An exposed β-strand poses two chemical problems for a binder: its backbone needs hydrogen-bond partners, and the hydrophobic side chains beside it need a close-fitting cover. This site, on a DUF2505 domain-containing protein from Arsenicicoccus, presents both to a 94-residue minibinder.

Target sequence: MVSWPRRGRPRPTPTLTRPDVERLGLARQDRVLAVLEAPSSDLRLVITQHQLVLLPDVGTPVARPWHLVDRGAWSREDDALTVTWVDGSAAWRFALPEPDATALAALRERVQASVITHHDVKVHGGRGSVRVVVRNDLATREVLVQTLYGQGVVAGDPAVERAVASATAELRDAVGLPPQD

Starting binder: MIILKKKELKKLKEESLKKIVKELGIKDPKELFKNLPELKKKLKKELRKKLGLPEDEPIKMSILQGKSGGEDFIVILYEDKIFEIPFSELLKKN

Predicted starting complex, target first:
């Protein structure tokens, strides 16, 4: 039986109330590291140790583990944060004219923490690139392999897919994963 | 009271957004995303009509801009689901 800690509960950050933290439903080992406010969308982006969470003012939060995030980049030109995904979903764009720099750093660090290694493969005679990335699920420690096709790369092209398969096999071997098949 | 699957909900949102875009004469995604709170208000109103709900029925929804392959998307968090609708889809007839 796990006893309840004697030290008081962690205080919510200034941007999260106790009901907000309860709505997140975080696993016991998870914790909030930072929050970015996107008021034009009525959302807060909650950076936790294990996941990126969209917390609406009302309704159910949407959580995604860090290994599904390809990158998060804030643009001063656009005053916006763009989060891109490894699964081809539409990138999310949040208007953040004066974002908390510490929160942006936390987001980038969490994405980096989920990356074990990668291999870039040139395709189409050097005109395109594919990145094979080995990621870590930060909650479960599962190791995963992902393929990120660069702009203009024809997925399904036999030469491209052969190069991807070769790089994937090499990286799986390097990190101790069994061969696919 | 209508209970709809995710695909049917997406179609309903697409039809509602097409109506809004047509009524406002919007041809450019920048115009659509300029005022997300107003877009959310209009979309909720259309969804209430289509679902046969009272005009003041709460709808738990958030809208944000999405981007993929040089195209803009309307990304909608509705209940515990995410809906991604290309802006180009909203310019299509019917």
């Amino acid at each position: 039986m796990v006893s309840w800690p004697r030290r008081g509960r962690p205080r919510p950050t200034p941007t999260l109330t106790r009901p907000d933290v309860e709505r997140l439903g975080l696993a016991r080992q998870d914790r909030v590291l930072a929050v970015l406010e996107a008021p034009s969308s009525d959302l807060r982006l909650v950076i936790t140790q294990h996941q990126l969470v969209l917390l609406p003012d009302v309704g159910t939060p949407v959580a995604r583990p860090w290994h599904l995030v390809d990158r998060g980049a804030w643009s001063r030109e656009d005053d916006a944060l763009t989060v891109t995904w490894v699964d081809g979903s539409a990138a999310w764009r949040f208007a953040l004219p004066e974002p908390d720099a510490t929160a942006l750093a936390a987001l980038r660090e969490r994405v980096q923490a989920s990356v074990i290694t990668h291999h870039d493969v040139k395709v189409h005679g050097g005109r395109g690139s594919v990145r094979v990335v080995v990621r870590n699920d930060l909650a479960t420690r599962e190791v995963l392999v992902q393929t990120l096709y660069g702009q203009g790369v024809v997925a399904g092209d036999p030469a491209v897919e052969r190069a991807v398969a070769s790089a994937t096999a090499e990286l799986r071997d390097a990190v101790g994963l069994p061969p696919q098949d | 009271m209508i209970i709809l699957k995710k695909k049917e909900l997406k179609k309903l949102k697409e039809e509602s957004l097409k109506k809004i875009v047509k009524e406002l004469g919007i041809k450019d995604p920048k115009e659509l995303f300029k005022n997300l709170p107003e877009l959310k208000k209009k979309l909720k109103k259309e969804l209430r009509k289509k679902l046969g709900l009272p005009e003041d029925e709460p709808i738990k929804m958030s809208i944000l801009q999405g981007k993929s392959g040089g195209e803009d998307f309307i990304v909608i968090l509705y209940e515990d689901k995410i809906f991604e609708i290309p802006f180009s889809e909203l310019l299509k007839k019917n």

All structures and binding effects here come from computation, not experiment. Every substitution is made in the binder and judged against the working design, the best so far.

## Design 1: Position 65

What happens to binding when the binder carries Gln65Phe? The glutamine pairs its backbone with target Arg93 and rests against that residue.

Result: Binding probably deteriorates sharply. No reliable complex is predicted, so contacts cannot show why.

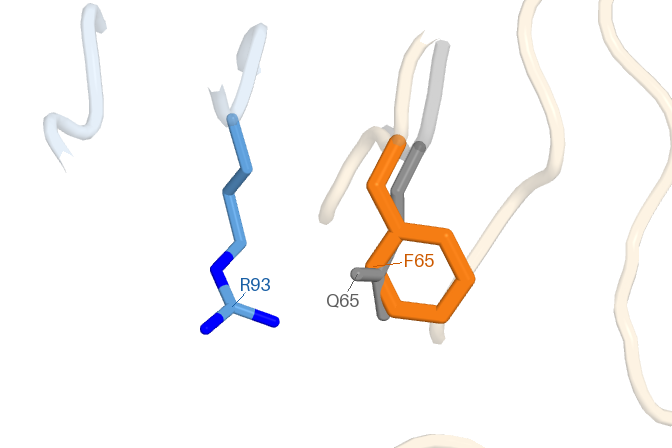
Gln65Phe beside target Arg93, with the old side chain gray, the new one orange and target residues blue. Here and below, any dashes link polar atoms that lie close in one sampled model; some don't hold up in repeat predictions, and the text doesn't count them.

## Design 2: Helix and strands

What would you expect Leu36Asn/Gly66Tyr/Ile82Glu/Glu84Tyr to do to binding? On the target, Leu36 touches Ser40, Gly66 grazes Ala91, Ile82 meets Val62 and Trp92, and Glu84 touches Ser89 and hydrogen-bonds to the Ala90 backbone.

Result: Probably weaken it greatly. The binder finds no convincing placement. A carboxylate against hydrophobic residues may be costly, though no substitution is isolated.

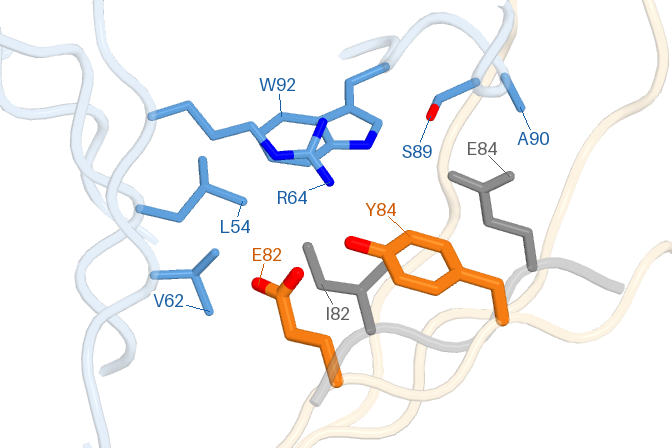
Ile82Glu/Glu84Tyr, overlaid on the earlier pose, with target Leu54, Val62, Ala90 and Trp92.

## Design 3: Two lysines, two isoleucines

Briefly: Lys40Tyr/Lys60Leu/Ile63Thr/Ile82Trp and binding? Lys40 forms a salt bridge with target Asp42, and Lys60 touches target Val58 and Gly59. The Ile63 backbone hydrogen-bonds to target Ser41, while Ile82 meets target Val62 and Trp92.

Result: Severely impaired, by prediction, with no dependable binding mode. Losing the salt bridge or crowding position 82 could contribute.

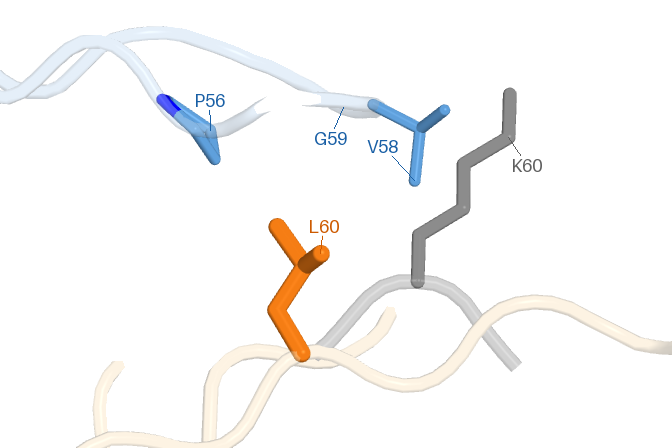
Lys60Leu, overlaid on the earlier pose, with target Pro56, Val58 and Gly59.

## Design 4: Loops and strands

Weaker or stronger: the binder with Lys60Phe/Lys67Val/Val75His/Asp80Leu? Lys60 and Asp80 touch the target loop from Val58 to Thr60. Lys67 pairs with target Ala91 and leans on Arg93, while Val75 meets target Trp92.

Result: Much weaker, as modelled, and the starting binder remains the working design. With no trustworthy complex, the cause stays open.

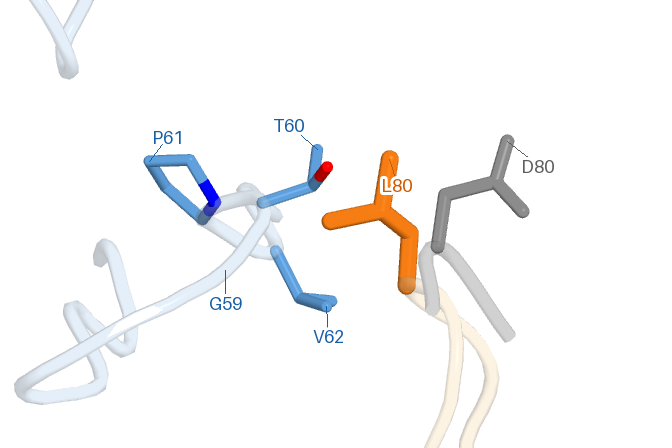
Asp80Leu, overlaid on the earlier pose, with target Gly59, Thr60, Pro61 and Val62.

## Design 5: Position 64

What happens to binding with Leu64Phe? The leucine projects from the binder's first strand onto target Trp92 and Phe94.

Result: Binding probably improves greatly, and this becomes the working design. Phe64 keeps both aromatic partners and also reaches target Leu43 and Leu54, suggesting that the larger ring fills a hydrophobic space more completely. Binder Ser62 gains a hydrogen bond to the target Ser41 backbone, although binder Val75, Leu77 and Ile82 each give up an earlier contact.

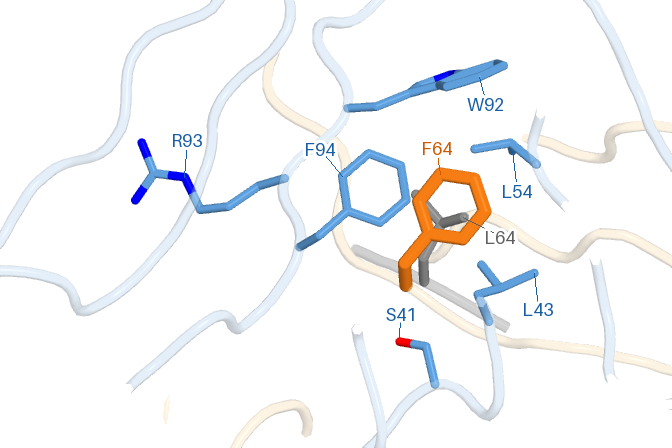
Leu64Phe among target Leu43, Leu54, Trp92 and Phe94.

## Design 6: Position 68

What, if anything, would you expect Ser68Lys to do to binding? This first-strand serine rests on target Ala90.

Result: Probably weaken it. Lysine keeps that contact and adds a hydrogen bond to the target Gly88 backbone, so the contacts do not explain the loss.

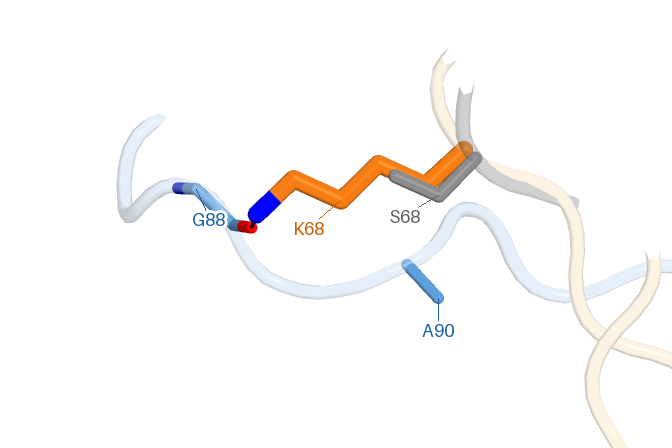
Ser68Lys near target Gly88 and Ala90.

## Design 7: Position 66

Briefly: Gly66Ala and binding? The glycine, also in the first strand, only brushes target Ala91.

Result: A large predicted loss. Alanine lightly touches target Ala90, Ala91 and Trp92, while binder Lys67 loses target Arg93 and binder Phe73 loses target Ala90. The methyl group may shift the fit unfavorably in this setting, despite new hydrogen bonds elsewhere.

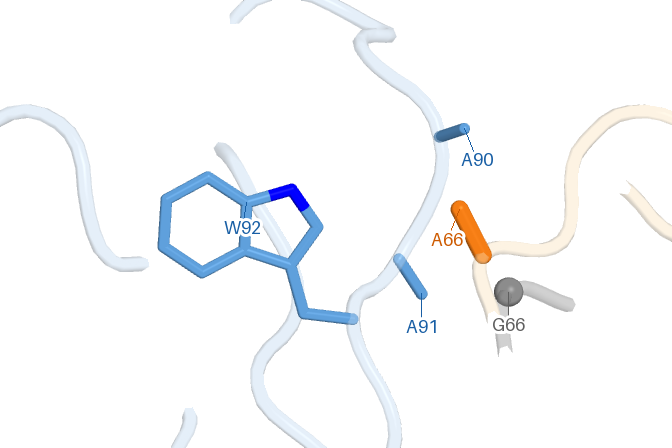
Gly66Ala beside target Ala90, Ala91 and Trp92.

## Design 8: Four hydrophobic positions

Weaker or stronger: the binder with Leu36Phe/Phe64Trp/Leu77Gly/Ile82Lys? Leu36 touches target Ser40, Phe64 sits in the hydrophobic cluster, Leu77 meets target Pro56 and Val62, and Ile82 meets target Trp92.

Result: Far weaker in the prediction, with no settled placement. Glycine removes a hydrophobic side chain, lysine adds charge and tryptophan may be too large, but their effects cannot be separated.

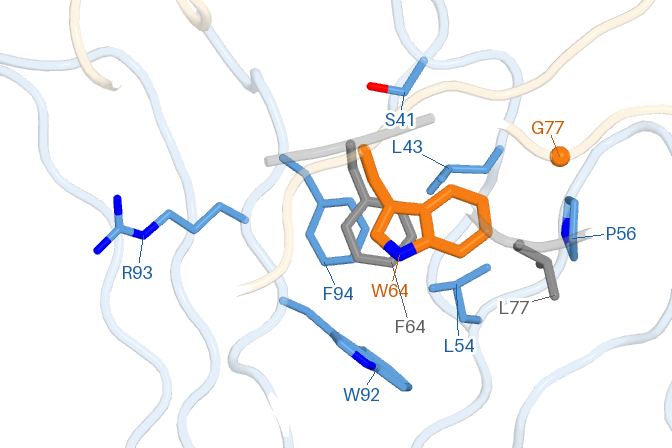
Phe64Trp/Leu77Gly with target Leu43, Leu54, Pro56, Trp92 and Phe94.

## Design 9: Position 84

What happens when the binder carries Glu84Met? In the working design, this third-strand glutamate only skims target Ala90 and Trp92.

Result: Binding probably deteriorates badly. Methionine lies against target Ala90, which does not account for the drop. The position may prefer a polar residue.

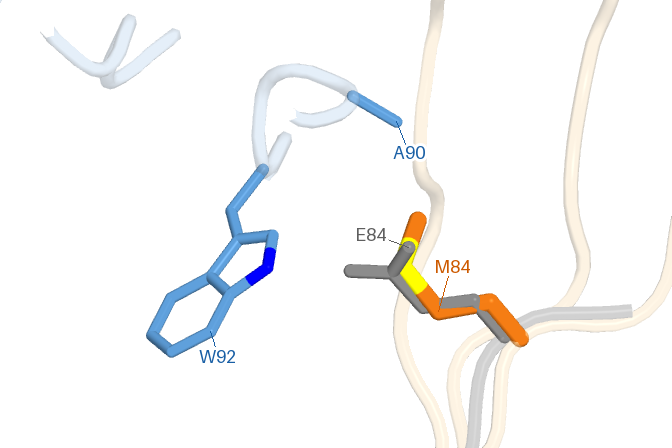
Glu84Met near target Ala90 and Trp92.

## Design 10: Position 65 again

What would you expect Gln65Met to do to binding? The glutamine both pairs with and lies against target Arg93.

Result: Probably weaken it. The backbone pairing survives, but binder residues 65 and 67 no longer nestle against the arginine. That may outweigh new contacts from binder Phe33 to target Ala80, Phe94 and Ala95.

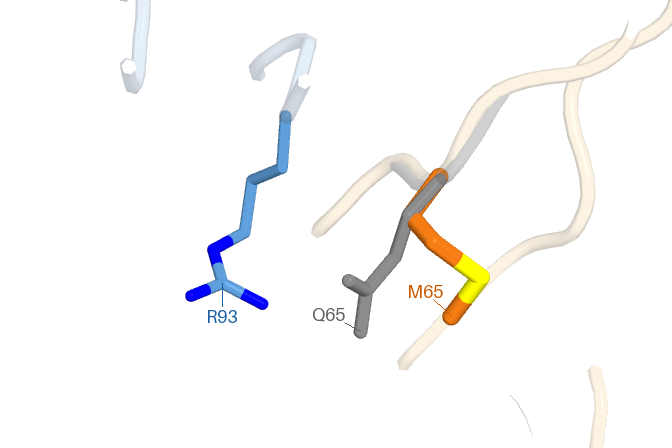
Gln65Met beside target Arg93.

## Design 11: Position 82

Briefly: Ile82Phe and binding? This third-strand isoleucine rests on target Trp92.

Result: Heavily impaired, as computed. The ring additionally reaches target Leu54 and Val62, but binder Leu77 loses target Pro56 and binder Lys67 stops leaning on target Arg93. Extra bulk here may displace other contacts.

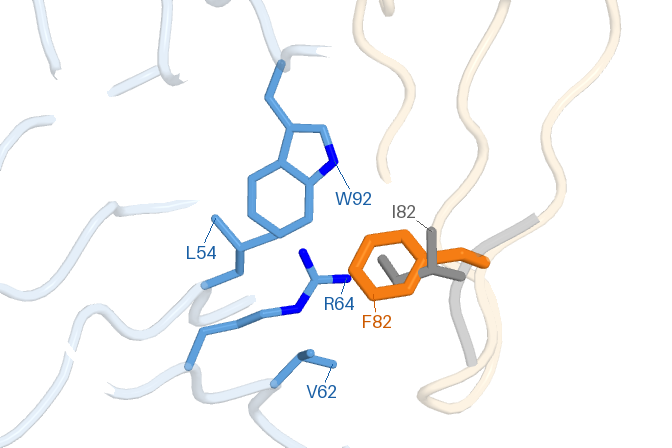
Ile82Phe with target Leu54, Val62 and Trp92.

## Design 12: Position 62

Weaker or stronger: the binder with Ser62Asp? This first-strand serine hydrogen-bonds to the target Ser41 backbone and touches target Leu43.

Result: Probably much weaker, and no credible complex emerges. A negative charge plausibly sits poorly near the target's hydrophobic Leu43 and acidic Asp42.

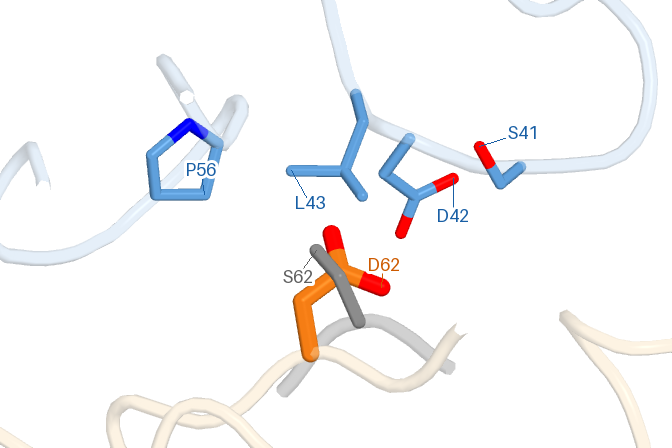
Ser62Asp near target Ser41, Asp42 and Leu43.

## Design 13: Position 36

What happens to binding with Leu36Tyr? The leucine, in the second helix, touches target Ser40.

Result: Binding probably falls steeply. Tyrosine touches both target Ser40 and Ser41, so the contacts leave the decline unexplained.

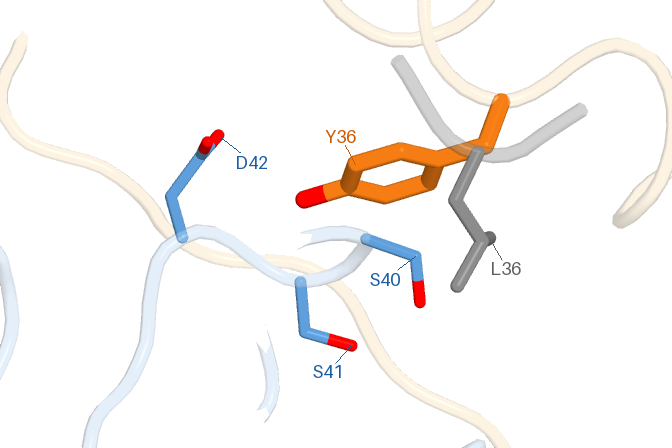
Leu36Tyr beside target Ser40, Ser41 and Asp42.

## Design 14: Position 64 again

What would you expect Phe64Asp to do to binding? The ring contacts target Leu43, Leu54, Trp92 and Phe94.

Result: Probably weaken it drastically. No reliable arrangement is found. Aspartate likely leaves the hydrophobic space unfilled, and burying its charge would be costly.

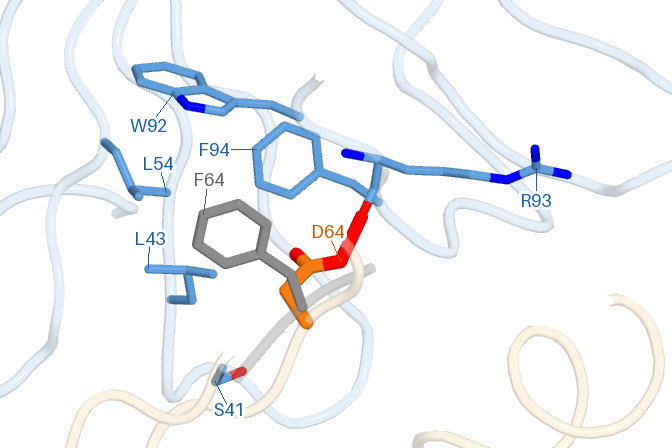
Phe64Asp among target Leu43, Leu54, Trp92 and Phe94.

## Design 15: First helix and first strand

Briefly: Lys13Ile/Gln65Met/Gly66Ala/Ser68Lys and binding? Lys13 has no lasting target contact. Gln65 pairs with and touches target Arg93, Gly66 grazes target Ala91, and Ser68 rests on target Ala90.

Result: Improved, by prediction, and all four substitutions are kept. Met65 retains the backbone pairing, Ala66 brushes the target strand, and Lys68 hydrogen-bonds to the target Gly88 backbone. Binder Phe33 gains target Ala80, Arg93 and Phe94, while binder Leu36 leaves target Ser40. Each strand substitution lowers predicted binding alone, so they may cooperate, or Lys13Ile, never tried alone, may act through the binder's fold.

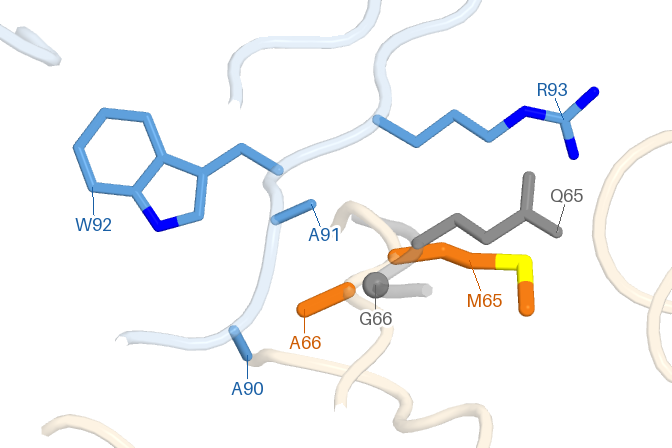
Gln65Met/Gly66Ala along target Ala90, Ala91, Trp92 and Arg93.

## What does this target want?

The best design overall is design 15, which carries Lys13Ile/Leu64Phe/Gln65Met/Gly66Ala/Ser68Lys and is predicted to bind far better than the start.

Final binder: MIILKKKELKKLIEESLKKIVKELGIKDPKELFKNLPELKKKLKKELRKKLGLPEDEPIKMSIFMAKKGGEDFIVILYEDKIFEIPFSELLKKN

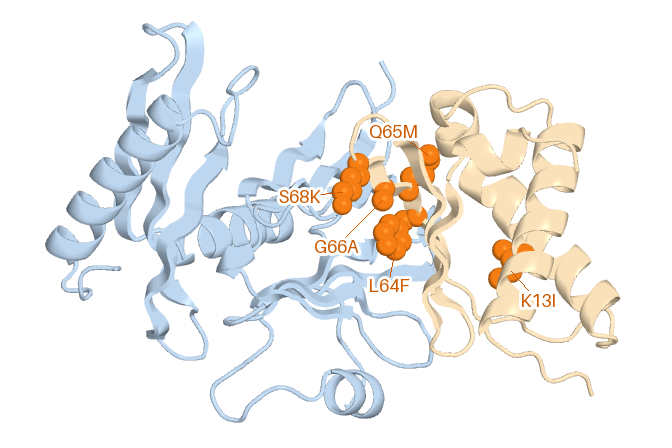
The final complex, with the target pale blue, the binder pale orange and side chains that differ from the start as orange spheres.

The predictions favor a binder strand whose backbone at positions 63, 65 and 67 pairs with target Ser41, Arg93 and Ala91, respectively. The clearest side-chain preference is phenylalanine at 64, against target Leu43, Leu54, Trp92 and Phe94. Around it, the best model has binder Lys40 and Lys44 forming salt bridges with target Asp42, a small neutral serine at 62, binder Asp80 hydrogen-bonding to target Thr60, and the ring of binder Phe33 against target Phe94 and its neighbors.

The predictions disfavor negative charge at binder positions 62 and 64, the aromatic replacements tried at 36, 65 and 82, and methionine at 84. Met65, Ala66 and Lys68 are favored only as a set with Ile13, so a substitution is best judged in the sequence that will carry it.